Engineer: The target is a DUF6985 domain-containing protein: MKKKNSQNTISYVVEDEGIAVDIILPRFGQQPIPVIYLESFEYNKQMKDAIDFITSHQIELYNIINNEMTTYISQVYNQDGNKALSQISLTKIYILLDEKDEYGLMFAWSGDSEHGIGIKMKNMSIVKIGAAEIAFL

The starting minibinder is: METPRPEQRDVIRSHIELLENRDRLSPGELARVIRRLRRLYRYYGPRPTNPEDAALLDRAERALRRFEREQ

This is the structural model for those sequences.
Amino acid sequence: MKKKNSQNTISYVVEDEGIAVDIILPRFGQQPIPVIYLESFEYNKQMKDAIDFITSHQIELYNIINNEMTTYISQVYNQDGNKALSQISLTKIYILLDEKDEYGLMFAWSGDSEHGIGIKMKNMSIVKIGAAEIAFL
Amino acid sequence: METPRPEQRDVIRSHIELLENRDRLSPGELARVIRRLRRLYRYYGPRPTNPEDAALLDRAERALRRFEREQ
């Protein structure tokens, strides 16, 4: 079910795992990115603040993430990480409201579509990188 | 292939095992394990690519159903 508050600010969908809000992060691409508020079923200020934080820091986030992604792919897949970056796209963001200031980024990569790539962030620090589940666990 | 990636099966299996040994978990820890196993099941459940993964996801579902019956 799709809902929109009366102030015409954010349109969201209520799903099994939580509410979902589509945003566009131009630094990561032109496609809408669903932001999933895990186990949260009412839009609130904490969710808005999380979206605002990610949006306002997206240039720095992009740089931090690309550097870590390059290292991860080189170490784990033994491939040229810089070359792989053009094949990687951000597909989902998870807000973990029971984990203070944590959010996850999920990436699709044609080099490993079975496992994907997930990054867990706390503020501007990378907590962990690995397969897709890292983004939501 | 000197640094193989962690397998998704290991992550799911470890959460199943934690749930199966729930007597050692505090209520908060148990709630966390259940949330995380549900997230894993939602993400991987519709996409098993081989029989081993399908069997593991069936095991995850059964563990979750058992927990729900016992509540």
């Amino acid at each position: 079910m799709k809902k929109k508050n009366s102030q015409n600010t954010i349109s969201y969908v209520v799903e099994d795992e939580g509410i979902a809000v589509d945003i566009i992060l131009p630094r990561f691409g032109q496609q809408p990115i669903p932001v999933i508020y895990l186990e949260s079923f009412e839009y609130n200020k904490q969710m808005k603040d999380a979206i605002d934080f990610i949006t306002s820091h997206q240039i720095e986030l992009y740089n931090i993430i690309n550097n870590e992604m390059t290292t991860y792919i080189s170490q784990v897949y033994n491939q040229d990480g810089n070359k792989a970056l053009s094949q990687i796209s951000l597909t989902k963001i998870y807000i973990l409201l029971d984990e203070k200031d944590e959010y996850g980024l999920m990436f699709a990569w044609s080099g490993d579509s079975e496992h994907g790539i997930g990054i867990k962030m706390k503020n501007m620090s990378i907590v962990k990188i690995g397969a897709a589940e890292i983004a939501f666990l | 292939m000197e640094t193989p990636r962690p397998e998704q099966r290991d992550v799911i299996r470890s959460h199943i095992e934690l749930l199966e040994n729930r007597d050692r978990l505090s209520p908060g820890e148990l709630a966390r394990v259940i949330r995380r196993l549900r997230r894993l099941y939602r993400y991987y459940g519709p996409r098993p690519t081989n029989p081993e993964d399908a069997a593991l996801l069936d095991r995850a579902e059964r563990a979750l159903r058992r927990f729900e019956r016992e509540q």

Analyst: Every structure and binding outcome here comes from prediction, and none has been measured.

Engineer: What do Q8Y, R36V and L40F do together? The binder's Gln8, in helix 1, hydrogen-bonds to the backbone of target Glu114 and touches His115. In helix 2, Arg36 bonds to the backbone of target Leu137, and Leu40 rests against Glu133, Phe136 and Leu137.

Analyst: Computed binding goes down sharply, and the mutant has no reliable placement. Lost hydrogen bonds or crowding by the new rings could be responsible. The starting design remains the running best.

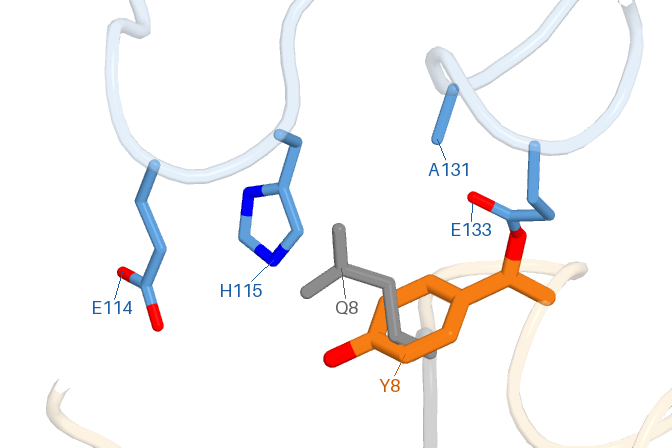
Q8Y near target Glu114, His115 and Glu133, with the old side chain gray, the new one orange and target residues blue. Throughout, dashed lines are the polar contacts of just the one model drawn; the description keeps to bonds found in a majority of the models.

Engineer: What about R35K with R36K? Binder Arg35 lies against target Glu39 and forms a salt bridge with Asp98, while Arg36 holds Leu137.

Analyst: The mutant comes out behind in the prediction. Lys35 keeps the salt bridge, but Lys36 touches Leu137 without the hydrogen bond, and binder Arg32 loses its bridge to target Glu99. Charge is preserved, so arginine's reach and bonding geometry may matter.

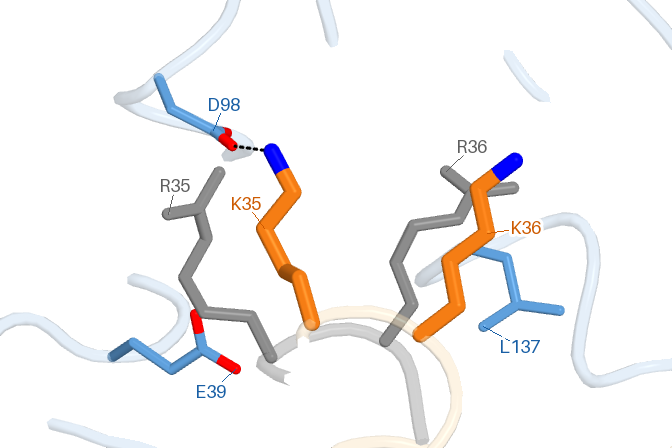
R35K and R36K with target Glu39, Asp98 and Leu137.

Engineer: Suppose Q8Y accompanies R35F, putting rings where the binder meets target Glu114 and His115, and Glu39 and Asp98.

Analyst: The predicted effect is negative. Tyr8 still touches His115 and Phe35 still touches Glu39, but the links to Glu114 and Asp98 disappear, as does binder Arg32's bridge. The rings apparently offer too little in exchange.

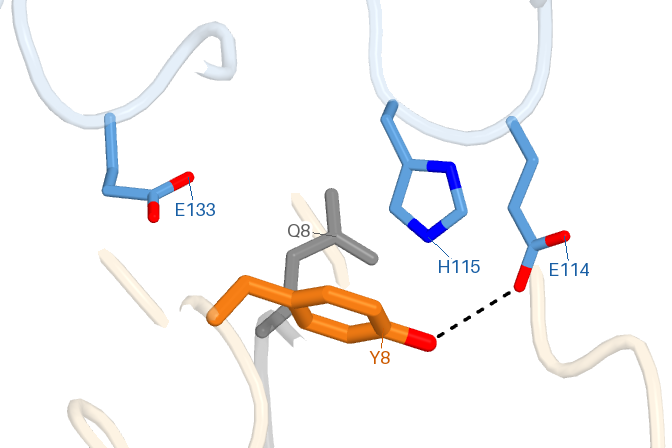
Q8Y with target Glu114, His115 and Glu133.

Engineer: And E7K with R39K? Binder Glu7 only grazes target His115. Arg39, in helix 2, lies against target Leu38 and Phe136, pairs with Glu39 and hydrogen-bonds to the Phe136 backbone.

Analyst: This falls far behind in the prediction, with no dependable pose. I suspect position 39, since lysine's single amine may not bridge partners as arginine's broad guanidinium group does, but E7K could contribute.

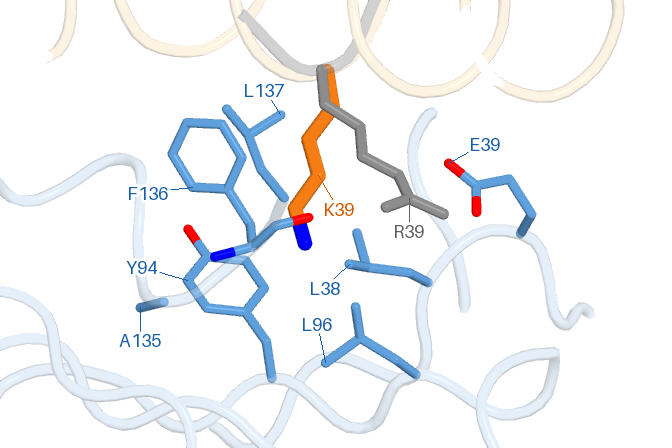
R39K laid onto the earlier design's pose, near target Leu38, Glu39 and Phe136.

Engineer: How does Q8Y fare with H15F? Binder Gln8 meets target Glu114 and His115, while His15, also in helix 1, has no lasting contact.

Analyst: Computed binding is essentially unchanged, so the running best stays. Tyr8 just brushes target Glu133, and Phe15 makes no regular contact. Gln8's original contacts look dispensable, which suggests the earlier Q8Y mutants suffered from their other mutations.

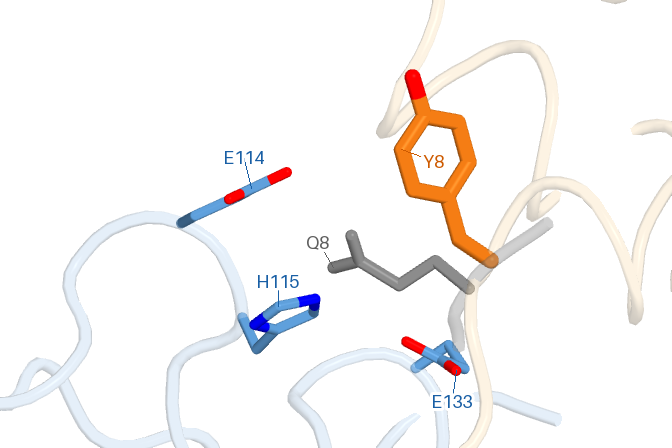
Q8Y beside target Glu114, His115 and Glu133.

Engineer: Take M1G, E2L and R5T, in the binder's opening loop. Met1 and Glu2 have no stable partners. Arg5 touches target Val76, hydrogen-bonds to Tyr77 and His115, and pairs with Asp112.

Analyst: The predicted effect is positive, and this becomes the running best. The pose shifts: Thr5 keeps only His115, and Leu2 skims target Ser113 and Glu114. Binder Thr3 gains hydrogen bonds to Glu114 and His115, and Gln8 bonds to target Glu133. The loop may settle better this way, though no single mutation can take the credit.

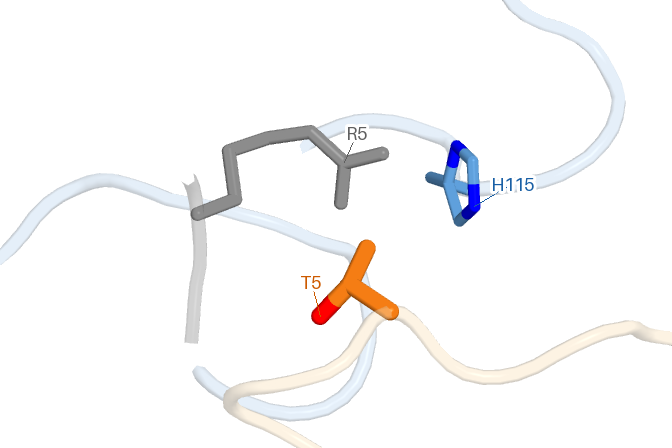
R5T near target His115, with the old binder laid onto the new pose.

Engineer: From there, what of R39D with Y44L? Binder Arg39 now pairs with target Asp98 as well as Glu39, and Tyr44, in helix 2, hydrogen-bonds to target Glu133.

Analyst: Computed binding goes down a long way. Asp39 still touches Leu38 and Phe136, but sets a negative charge beside Glu39, which probably repels it. Leu44 loses hold of the target, and as the pose moves, binder Thr3 loses its new hydrogen bonds.

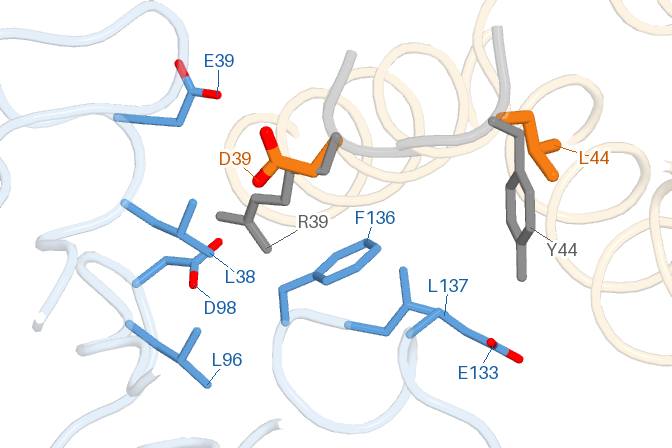
R39D and Y44L with target Leu38, Glu39, Asp98, Glu133 and Phe136.

Engineer: What happens with L2S and R35Y? Binder Leu2 only skims target Ser113 and Glu114, while Arg35 meets Glu39 and Asp98.

Analyst: The predicted effect is strongly negative, and no trustworthy pose emerges. A bulky ring may suit that acidic spot poorly, as with Phe35, but losing Leu2 could also matter.

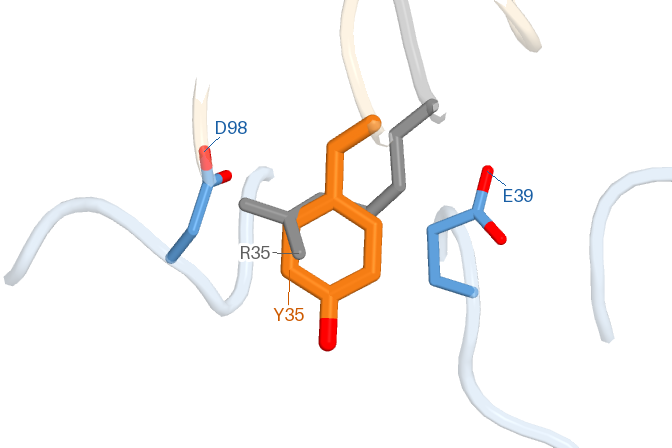
R35Y with target Glu39 and Asp98.

Engineer: Consider T5R, L40R and Y44R. Binder Thr5 touches target His115, Leu40 touches Leu137, and Tyr44 bonds to Glu133.

Analyst: That mutant comes out behind in the prediction. Arg40 forms a salt bridge with Glu133, but Arg44 finds no steady partner, and Arg5 only grazes target Tyr72, Val76 and Ile129. The pose shifts and binder Thr3 loses its bonds to Glu114 and His115, which may outweigh the added charge pairing.

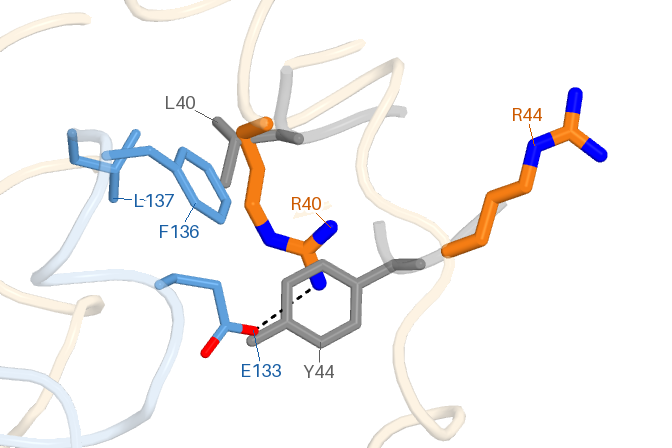
L40R and Y44R with target Glu133, Phe136 and Leu137.

Engineer: How about T3F, R39I and R42D? Binder Thr3 bonds to target Glu114 and His115, Arg39 spans Glu39, Asp98 and Phe136, and Arg42, in helix 2, pairs with Glu17.

Analyst: Computed binding drops steeply, leaving no credible pose. Each mutation removes a side chain that made polar bonds, and Asp42 would face an acid. Any of them could be at fault.

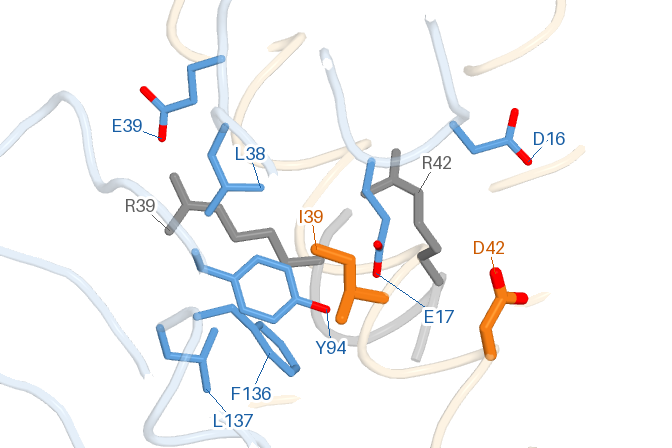
R39I and R42D near target Glu17, Leu38, Glu39 and Phe136.

Engineer: And D10A with Y44F? Binder Asp10, in helix 1, has no regular target contact, and Tyr44 hydrogen-bonds to target Glu133.

Analyst: This comes out ahead in the prediction and is the new running best. Neither Ala10 nor Phe44 makes a steady contact, so the interface doesn't explain the gain. Alanine may stabilize the helix, or shedding a negative charge may help near an acidic surface. Tyr44's hydroxyl appears unnecessary.

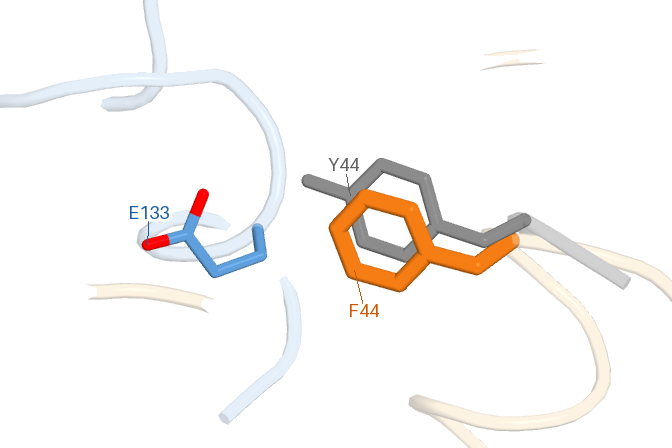
Y44F with target Glu133.

Engineer: What do L2K, R36K and R42M bring? Binder Leu2 brushes target Glu114, Arg36 bonds to the Leu137 backbone, and Arg42 bonds to the Asp16 backbone while touching Glu17.

Analyst: The predicted effect is negative and large. Lys36 and Met42 keep their neighbours but lose the hydrogen bonds, and Lys2 has no stable contact. Simple proximity seems a poor substitute for those bonds, and Met42 also removes a positive charge beside acidic residues.

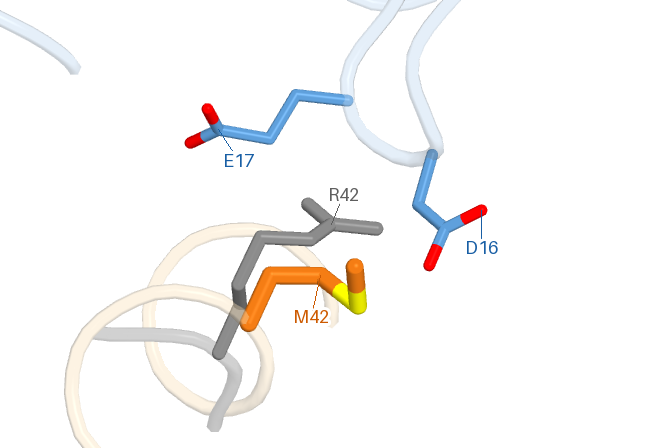
R42M with target Asp16 and Glu17.

Engineer: Suppose we pair R35M with R36H, changing the binder arginines that hold target Asp98 and Leu137.

Analyst: The mutant lands well behind in the prediction. Met35 hardly reaches Glu39 or Asp98, and His36 touches Leu137 without bonding to its backbone. Removing both charges at once may be costly on this acidic face.

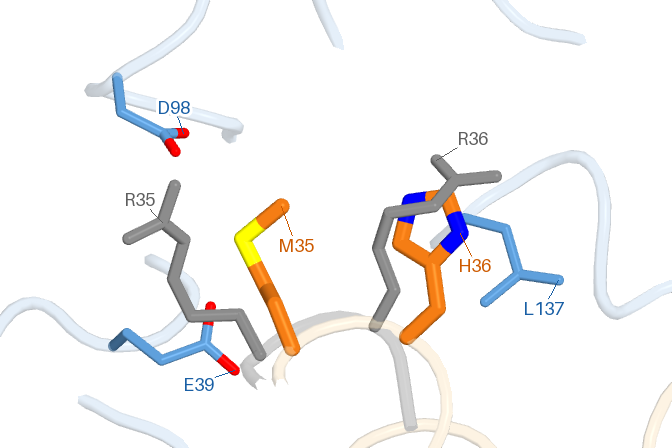
R35M and R36H with target Glu39, Asp98 and Leu137.

Engineer: What about Q8A with R35N? Binder Gln8 hydrogen-bonds to target Glu133, and Arg35 touches Glu39 and pairs with Asp98.

Analyst: Computed binding goes up, and both mutations join the running best. Ala8 rests against Glu133 and Asn35 against Glu39, so the Asp98 bridge from position 35 is evidently optional. Binder Thr5 leaves target His115 to bond with Glu133, and Leu40 touches target Phe136. Smaller side chains may let the binder seat better, though their separate contributions are unknown.

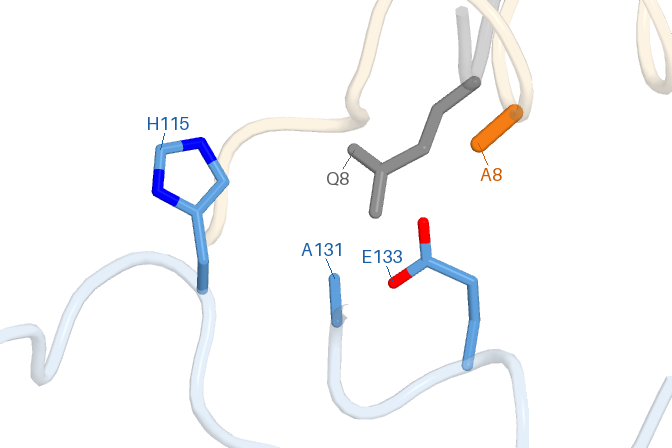
Q8A with target His115, Ala131 and Glu133.

Engineer: And A8Q together with D23E and D58A? Binder Ala8 touches target Glu133. Asp23, in a loop, and Asp58, in helix 3, have no lasting contacts.

Analyst: The predicted effect is negative. Gln8 regains its bond to Glu133, but binder Thr5 loses its own, and Leu40 leaves target Phe136. Glutamine may compete with Thr5, although the other mutations, which still make no steady contact, could act indirectly.

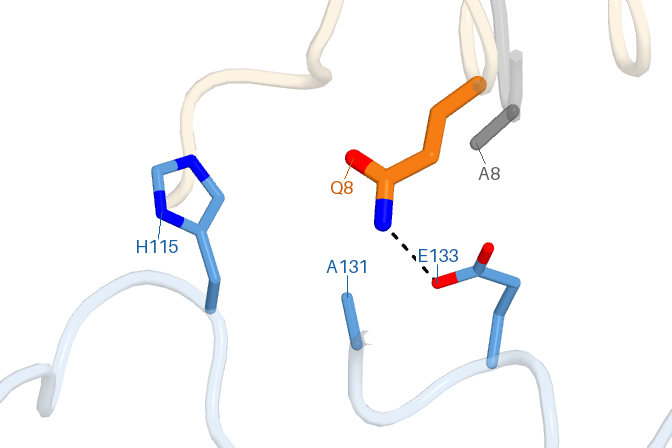
A8Q with target His115, Ala131 and Glu133.

Engineer: How do H15L, N35K and Y43A fare? Binder His15 has no regular partner, and Asn35 touches target Glu39. Tyr43, in helix 2, lies against target Met106, Ala132 and Phe136.

Analyst: Computed binding goes down heavily, and the pose shifts. Lys35 forms a salt bridge with target Asp98, Leu15 stays unengaged, and Ala43 reaches only Phe136. Removing the ring probably leaves a hydrophobic patch poorly covered.

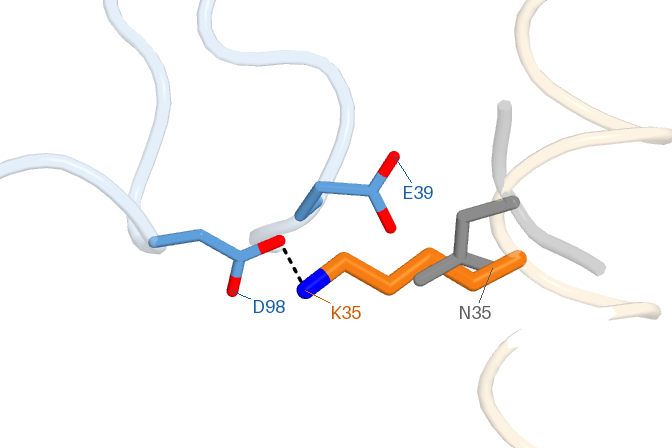
N35K with target Glu39 and Asp98.

Engineer: What if N35K and Y43A come without H15L, again changing the contacts with target Glu39 and with Met106, Ala132 and Phe136?

Analyst: This also comes out far behind in the prediction, so the loss doesn't require H15L. Lys35 again pairs with Asp98, while Ala43 gives up Met106 and Ala132. The missing ring is the likelier cause, but N35K is not cleared.

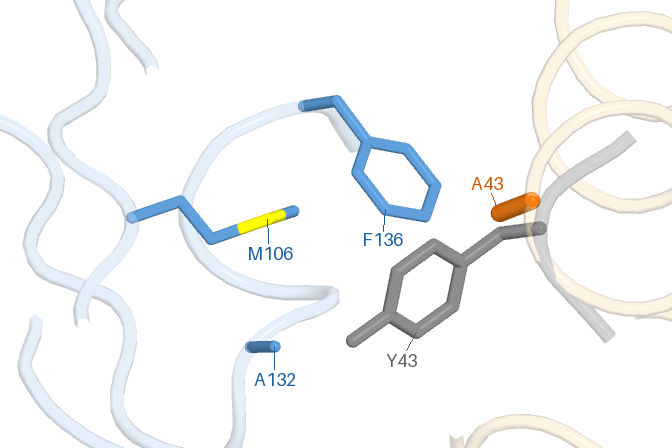
Y43A with target Met106, Ala132 and Phe136.

Engineer: Which design is best overall?

Analyst: The one carrying M1G, E2L, R5T, Q8A, D10A, R35N and Y44F. It is far ahead of the start in predicted binding, with a confidently modelled interface. Its sequence is: GLTPTPEARAVIRSHIELLENRDRLSPGELARVINRLRRLYRYFGPRPTNPEDAALLDRAERALRRFEREQ

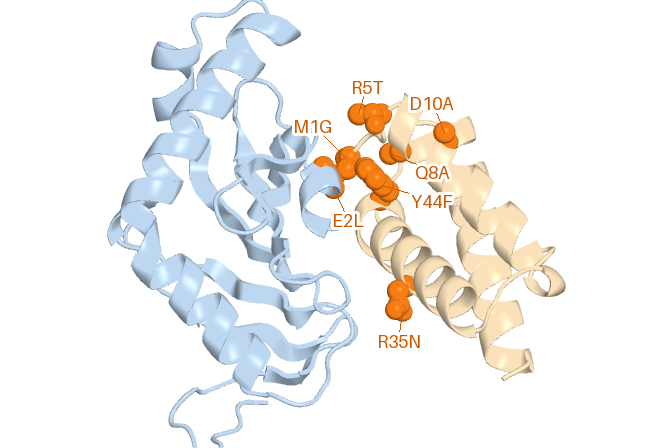
The final complex, with the target pale blue, the binder pale orange and side chains that differ from the start as orange spheres.

Engineer: So what does this target want from a binder?

Analyst: The predictions favor a helix that covers a hydrophobic patch and answers the acids around it. Binder Arg39 touches target Leu38, pairs with Glu39 and bonds to the Phe136 backbone. Tyr43 supplies a large ring against target Met106, Ala132 and Phe136, and Leu40 adds a nonpolar contact with Phe136 and Leu137. Arg42 sits by target Glu17, and in the final model Phe44 touches target Glu133.

Around that core they favor compact side chains: binder Thr3 and Thr5 hydrogen-bonding to target Glu114 and Glu133 respectively, Ala8 against Glu133, and Asn35 against Glu39.

They disfavor acids at binder positions 39 and 42, rings at 35, and shrinking Tyr43. Every mutant replacing Arg39 or Arg36 also fell behind in the prediction, even with lysine, although Arg36 is not among the final contacts. Mutations always came in groups, so these preferences are inferences, and an added salt bridge alone is no assurance of better computed binding.